# Minibinder design against an unannotated protein from an Actinomycetes bacterium

Target sequence: MTSQDTKISSDEFRRVCGHYVTGVGVVTAMVENSPIGFSINSFTSVSLDPLLVSFYAAHTSSTWAQMKHSEFFAVNILSESQHELISVFSKKGIDRFAGLDWEHSPVTGSPLLSNTSGWIDCRISQVQDIGDHHLIVGEVLGLHAVSDIAPLAYYRGKFVSLAS

Starting binder: NEELVKIMKEAFKRFLEGKAEELLEKKGKEEVEEFFEEIKRRLNEYEIPEEIRELRVEFIREYKERLRR

The predicted pose of the binder on its target:
């Protein structure tokens, strides 16, 4: 019964992990002719041959539950001016794409958000269960970076800009 | 390679061909051509495997040939 007294709390875990600065992205896809998406800070490059990337989605993510049927997704790398999109892509019960400028990828059709620092267009390669999350691995079908657009960063629970 | 062609053809039909047909109905052939020229421009800007770029350009060409009938 004393093991619970020594268990690291979720709050302490999140606090310490927040010291590892990340970028911020929005994963987008088309499902039944409708765009869907959700925000992530867990993007990682995985492999150079084949070109693979990854991110995590919670088992409780209703958006991922829909997106897994699309076969494709894009990771939109947010710019420093786009911190407000995170709240949009975290809210339930709204049309997250209302009022956003976006275009279909010319490769897969996945939504590419305007004014991002770049994007990575993928097909789903692997999905694994890891603890309370899915690990999603994508095979890269195309990518683009917009020169000199500063990225959005996430550090200790706050959105920050990189020093210039 | 055959799996990649199938995947890219399905993506083309789902999104790009559908948009082109909508433009054809509402606007006309000139707007469809402008749309595909913009898609080709974006394909040249992006870092895409050459075989994927070639497939996309070929699918656009095939659609345009159908449009002329």
């Amino acid at each position: 019964m004393t093991s619970q007294d020594t268990k690291i709390s979720s709050d302490e875990f999140r606090r310490v992990c927040g010291h590892y600065v990340t970028g911020v992205g929005v994963v987008t896809a088309m499902v039944e002719n409708s765009p869907i998406g959700f925000s992530i800070n867990s993007f990682t490059s995985v492999s150079l041959d084949p070109l693979l990337v990854s991110f995590y989605a919670a088992h409780t993510s209703s958006t991922w539950a829909q997106m897994k049927h699309s076969e494709f997704f894009a990771v939109n790398i947010l710019s420093e001016s786009q911190h407000e999109l995170i709240s949009v892509f975290s809210k339930k019960g709204i049309d997250r794409f209302a009022g956003l400028d976006w275009e279909h990828s010319p490769v897969t059709g996945s939504p590419l958000l305007s004014n991002t620092s770049g994007w990575i267009d993928c097909r789903i390669s692997q999905v694994q269960d890891i603890g309370d999350h899915h690990l999603i691995v994508g095979e890269v079908l195309g990518l683009h970076a917009v020169s000199d657009i500063a990225p959005l960063a996430y550090y200790r629970g706050k959105f920050v800009s990189l020093a210039s | 390679n055959e799996e990649l062609v199938k995947i890219m053809k399905e993506a083309f039909k789902r999104f790009l061909e559908g948009k082109a047909e909508e433009l054809l109905e509402k606007k006309g052939k000139e707007e469809v051509e402008e749309f595909f020229e913009e898609i080709k421009r974006r394909l040249n800007e992006y870092e895409i495997p050459e075989e994927i770029r070639e497939l996309r350009v070929e699918f656009i060409r095939e659609y345009k040939e159908r449009l002329r009938r």

All structures and outcomes below are computed predictions, not measurements.

## L16F

Leu16, in the binder's first helix, only grazed target Pro106. Against the target, the L16F form was predicted to perform better than the starting design, and it became the running best. Phe16 lay against target His104, Pro106 and Gly109, so its flat ring probably covered surface that leucine could not reach.

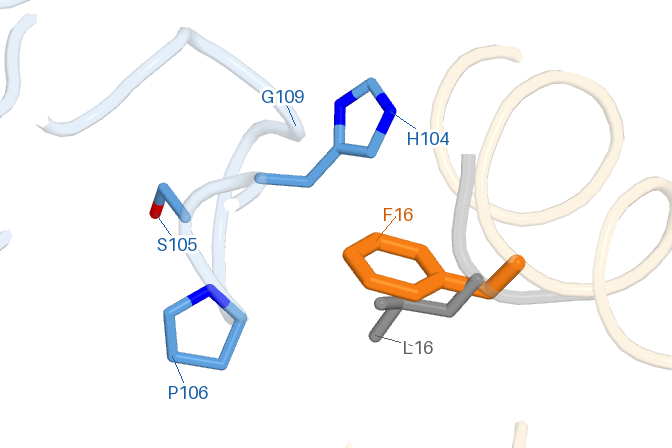
L16F beside target His104, Ser105, Pro106 and Gly109, with the old side chain gray, the new one orange and target residues blue. These views use one predicted model apiece and draw its polar contacts as dashes; the discussion ignores those that don't recur across predictions.

## E3Y, A11E and F16H

Binder Glu3 had brushed target Arg123, Ala11 had skimmed Phe72 and Thr108, and Phe16 had covered His104, Pro106 and Gly109. These swaps were expected to weaken binding greatly. The pose shifted, His16 found no lasting partner, and Tyr3 and Glu11 met the target only faintly. Losing the phenyl ring and putting a charge close to the target surface may both have contributed.

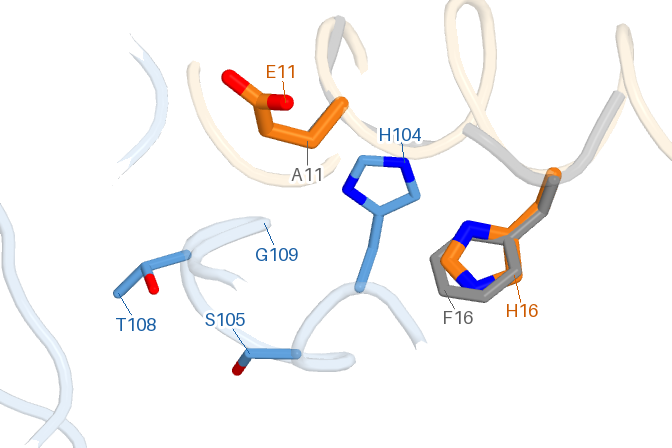
F16H and A11E near target His104, Thr108 and Gly109, with the old binder overlaid on the new pose.

## F15S and R42Y

Binder Phe15 had rested on target Met30, His104 and Gly109. Arg42, in the second helix, had formed a salt bridge with target Glu103, hydrogen-bonded to the His104 backbone and leaned on Pro106. The computed call on F15S with R42Y was far worse. The binder could not be placed reliably, perhaps because nonpolar and charged anchors went together.

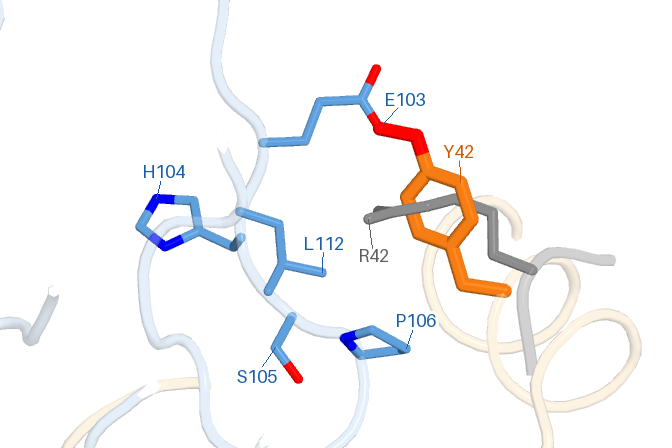
R42Y with target Glu103, His104 and Pro106.

## E47S

Glu47, in the loop after the binder's second helix, lay against target Leu143, their backbones joined by a hydrogen bond. Against the running best, the E47S variant tied on predicted affinity and was not kept. Serine preserved the same interactions, as suits a contact that seems to rely on the main chain.

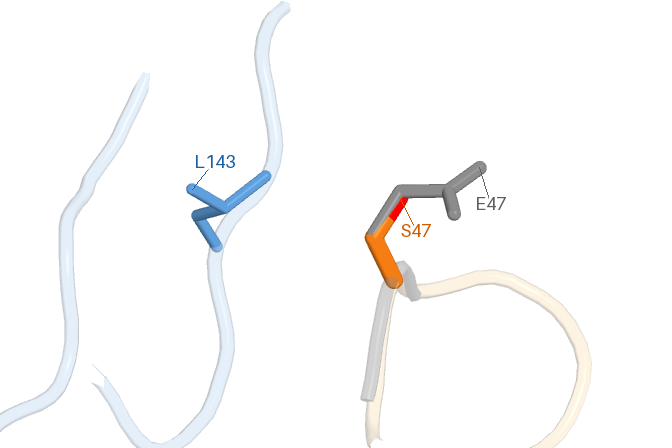
E47S beside target Leu143.

## F16W and R42E

Binder Phe16 and Arg42 had both engaged target His104 and Pro106, with Arg42 also paired to Glu103. For this binder, the swaps severely hindered modelled binding. In a different pose, Trp16 met target Val107 and Glu42 formed a salt bridge with Arg123. Repulsion from target Glu103 plausibly displaced the binder, though tryptophan's bulk may have shared the blame.

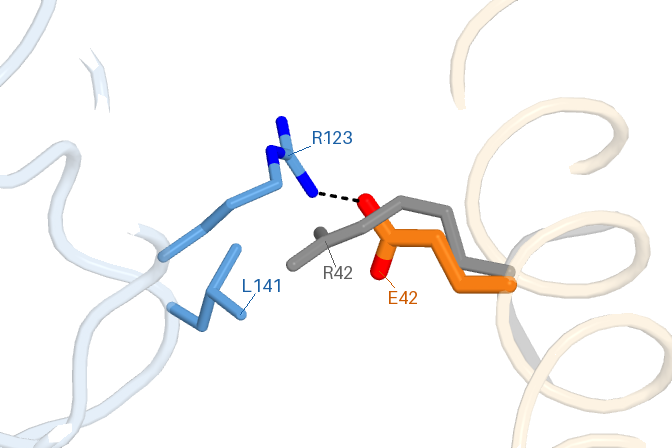
R42E near target Arg123 and Leu141, with the old binder overlaid on the new pose.

## I7Y and F15Q

Binder Ile7 had contacted target Glu71 and Phe72, while Phe15 had covered Met30, His104 and Gly109. This form was predicted to perform far worse than the running best. Tyr7 kept isoleucine's partners, but Gln15 lost target His104, and binder Arg14 left target Asn33. A flexible amide probably replaced the ring poorly, although neither swap was tested alone.

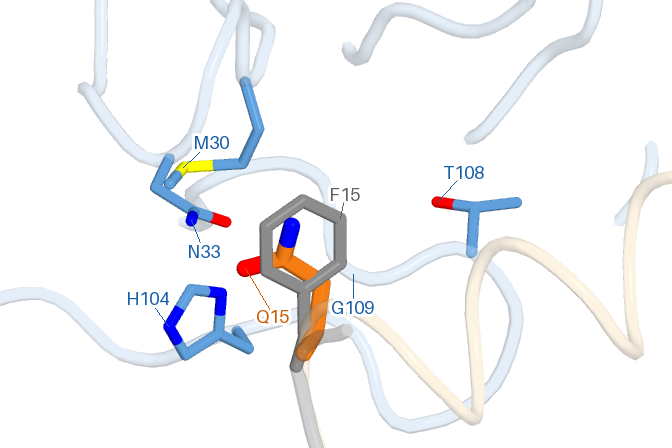
F15Q with target Met30, Asn33, His104 and Gly109.

## E45K, I48R and I52M

Binder Glu45 had just reached target His144, while Ile48 in the loop and Ile52 in the third helix sat against Val107. The swaps were expected to weaken binding sharply. The binder docked differently, with Lys45 pairing with target Glu71, Arg48 bonding to the Val107 backbone and Met52 touching Pro106. The new polar contacts apparently could not replace the isoleucines' nonpolar fit.

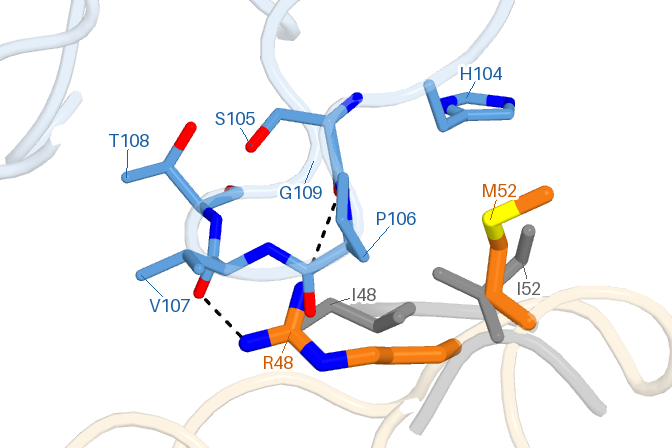
I48R and I52M near target Pro106 and Val107, with the old binder overlaid on the new pose.

## E45K

Glu45, ending the binder's second helix, had only slight contact with target His144. The computed call on E45K alone was no real difference, and the running best stood. Lys45 was equally peripheral, and binder Phe16 lost target His104 at no evident cost. This pointed to the isoleucine swaps as the likely cause of the previous setback.

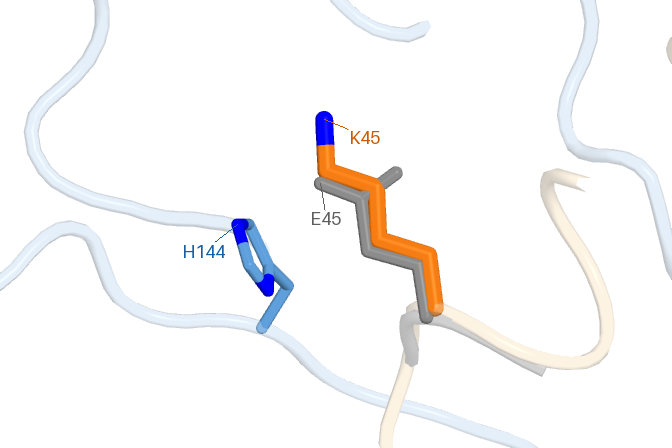
E45K beside target His144.

## L4M, F16W and Y46F

Binder Leu4 had touched target Arg123 and Leu141, Phe16 had covered His104, Pro106 and Gly109, and Tyr46 had nestled among Pro106, Trp119 and His144. Against the running best, this variant lost heavily on predicted affinity. Met4 kept only Leu141, Trp16 traded Gly109 for Ser105, and Phe46 retained tyrosine's partners. Contacts elsewhere came and went without revealing a single cause.

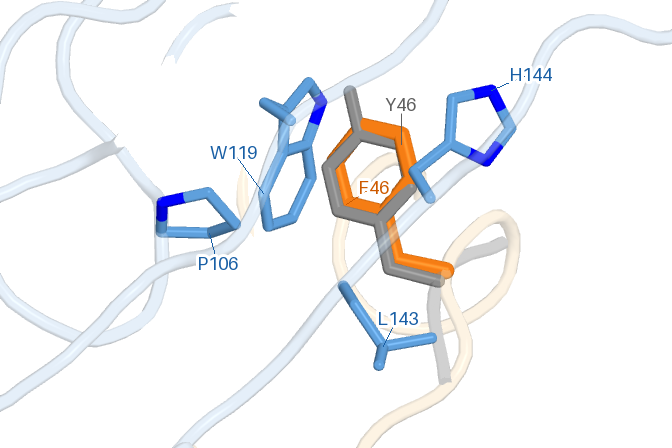
Y46F among target Pro106, Trp119, Leu143 and His144.

## R14E and R42Y

Binder Arg14 had lain against target Asn33, and Arg42 had held Glu103, His104 and Pro106. For this binder, the pair strongly hindered computed binding. The pose changed, leaving Glu14 without a stable contact and Tyr42 on target Phe72 and Leu141. Tyrosine cannot form the Glu103 salt bridge, which may explain the move, though R14E could also have mattered.

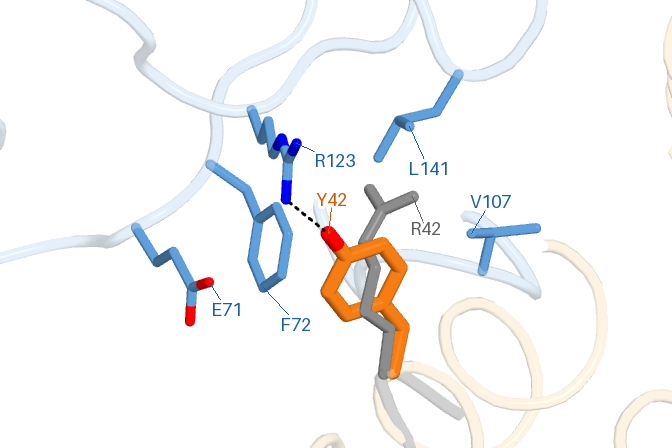
R42Y near target Phe72 and Leu141, with the old binder overlaid on the new pose.

## L4F and E45D

Binder Leu4 had rested on target Arg123 and Leu141, with Glu45 at the fringe of His144. This form was predicted to perform worse than the running best. Both new residues kept those partners, but the pose shifted and binder Ile52 lost target Val107. Since position 45 had tolerated lysine, the bulkier Phe4 seemed the likelier cause.

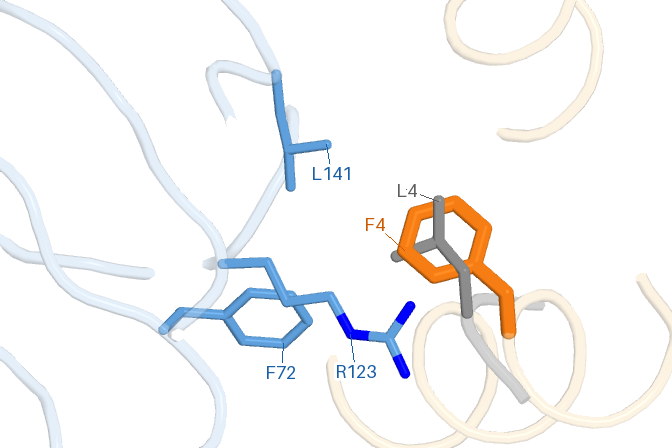
L4F with target Phe72, Arg123 and Leu141.

## L43M

Leu43, in the binder's second helix, pressed against target Pro106. L43M was expected to weaken binding. Methionine still reached the proline, but binder Ile52 parted from target Val107. Branched leucine may hold the neighbouring helices against this target loop better than a more flexible chain does.

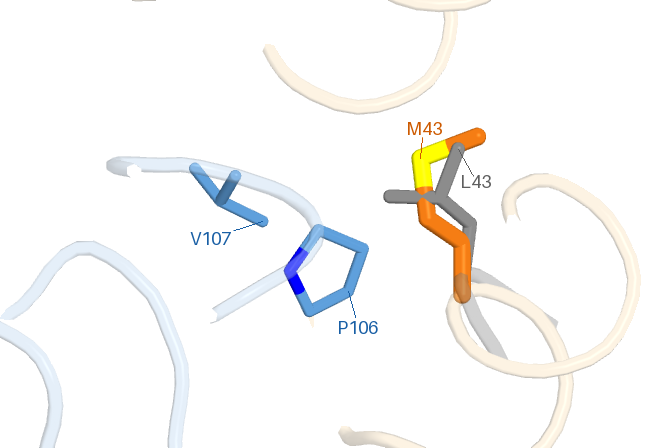
L43M beside target Pro106 and Val107.

## F15Y, E45K and E47S

Binder Phe15 had covered target Met30, His104 and Gly109, Glu45 had grazed His144, and Glu47 had bonded to the Leu143 backbone. The computed call was better, and all three swaps joined L16F in the running best. Tyr15 kept the ring's contacts and added a hydrogen bond to the backbone of target Glu32. Lys45 and Ser47 changed no partners and had each been neutral alone, so the tyrosine hydroxyl probably supplied the gain.

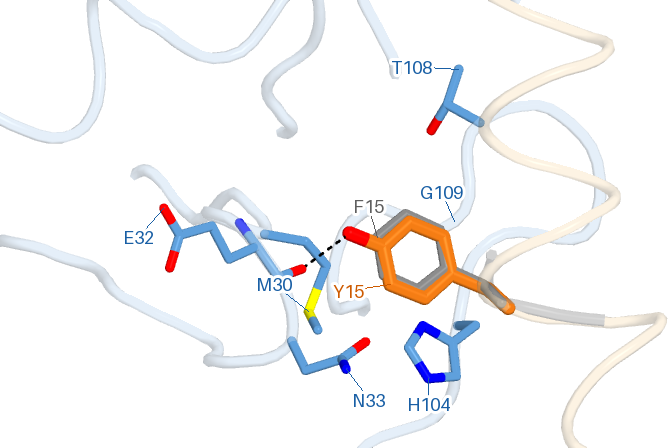
F15Y with target Met30, Glu32, His104 and Gly109.

## F16L and L43M

Binder Phe16 and Leu43 had shared target Pro106, with the ring extending to His104 and Gly109. Against the running best, this variant lost by a wide margin on predicted affinity. Met43 stayed on Pro106, but Leu16 scarcely reached it. Binder Tyr15 lost target His104 and Leu4 lost Arg123 and Leu141, while binder Glu3 gained a salt bridge to Arg123. Both swaps probably hurt, given the earlier single changes at these positions.

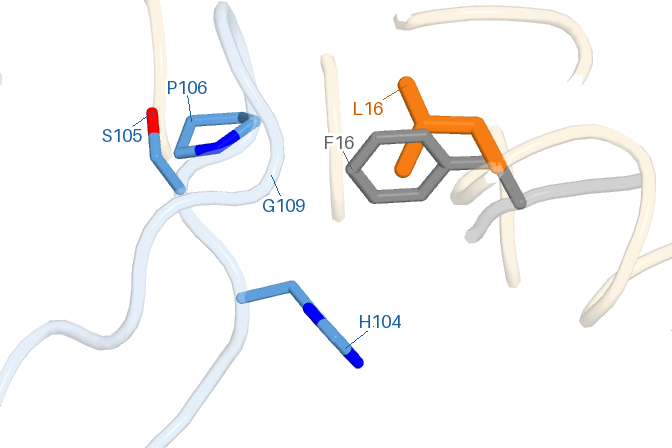
F16L beside target His104, Pro106 and Gly109.

## Y15N, F16N and R42K

Binder Tyr15 and Phe16 had spanned the target surface between Met30 and Pro106, and Arg42 had gripped Glu103 and the His104 backbone. For this binder, the swaps hindered modelled binding. Asn15 bonded to the backbone of target Thr108, Asn16 made no steady contact, and Lys42 kept the salt bridge but lost the backbone bond. That bridge, and a new hydrogen bond from binder Tyr46 to target Glu103, may have cushioned the loss of both rings.

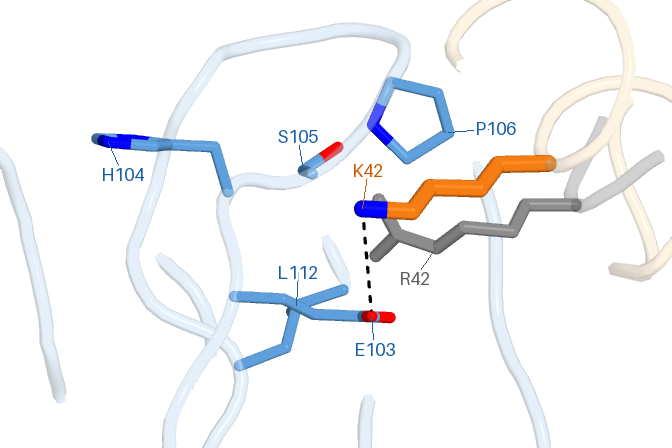
R42K with target Glu103, His104 and Pro106.

## R14H and L43Q

Binder Arg14 had lain along target Glu32 and Asn33, and Leu43 against Pro106. The swaps were expected to weaken binding substantially. His14 only skimmed Asn33. Gln43 stayed on Pro106 and bonded to its backbone, while binder Arg56 lost its own bond there and Phe16 left target Gly109. A polar group in a nonpolar site may have been costly, as may histidine's shorter reach.

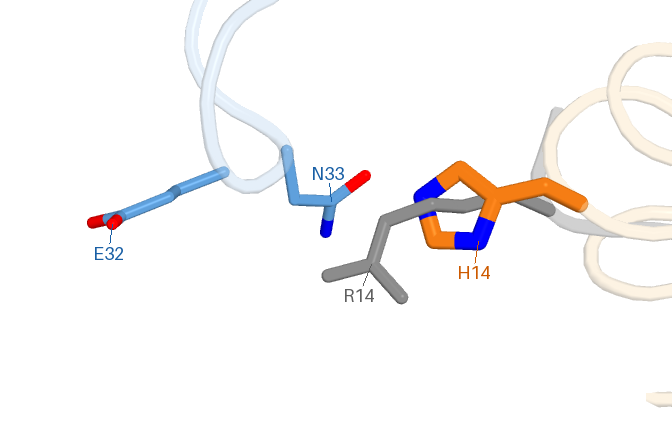
R14H beside target Glu32 and Asn33.

## E3Y and R56H

Binder Glu3 had been in marginal contact with target Arg123. Arg56, in the third helix, had lain on target Val107 and bonded to the backbones of Pro106 and Val107. The swaps were expected to improve binding, and both were kept. Tyr3 settled against target Glu71 with a hydrogen bond, while His56 retained only the Val107 interactions. Binder Ala11 gained target Thr108 and Ile52 gained Leu141, though Phe16 lost Gly109. Tyr3's added contact was a plausible reason, but neither swap was isolated.

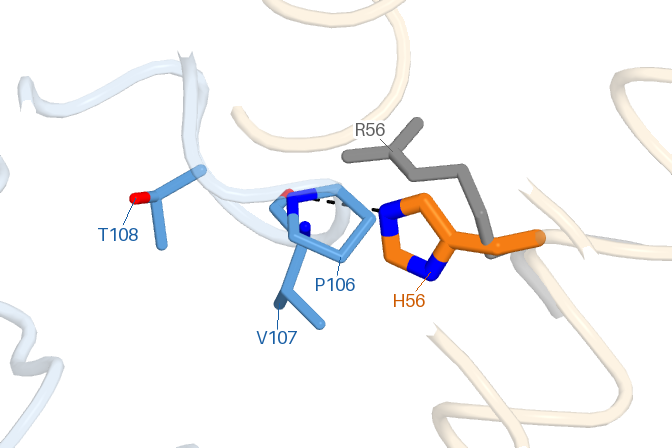
R56H beside target Pro106, Val107 and Thr108.

## E3Y, F15Y, L16F, E45K, E47S and R56H together

The best design overall carried these swaps. It was predicted to bind far better than the start, with a confidently modelled interface.

Final binder: NEYLVKIMKEAFKRYFEGKAEELLEKKGKEEVEEFFEEIKRRLNKYSIPEEIRELHVEFIREYKERLRR

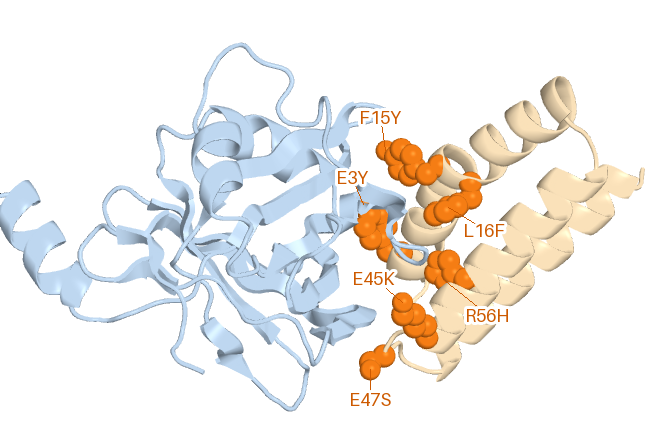
The final complex, with the target pale blue, the binder pale orange and side chains that differ from the start as orange spheres.

## What this target wants from a binder

The predictions favored a close, largely nonpolar fit around target Pro106 and Val107, supplied by binder Phe16, Leu43, Tyr46, Ile48 and Ile52. Single swaps gave the clearest evidence: phenylalanine beat leucine at 16, and leucine beat methionine at 43.

Around that centre, they favored tyrosine at binder position 15, covering target Met30 and bonding to the Glu32 backbone, and a positive charge at 42 facing Glu103, where arginine also reached the His104 backbone. Binder Leu4 and Ile7 covered the target strands around Phe72 and Arg123, and Tyr3 and His56 were favored as a pair. Binder positions 45 and 47 tolerated lysine and serine respectively.

The predictions disfavored variants that removed the ring at 15 or 16, put tryptophan at 16, dropped the positive charge at 42, replaced Leu4 or Arg14, or placed polar side chains at 11, 43 or 48. Most of these warnings came from combined swaps, so individual blame remained uncertain. New salt bridges did not rescue variants that disturbed the fit around the target's Pro106 loop.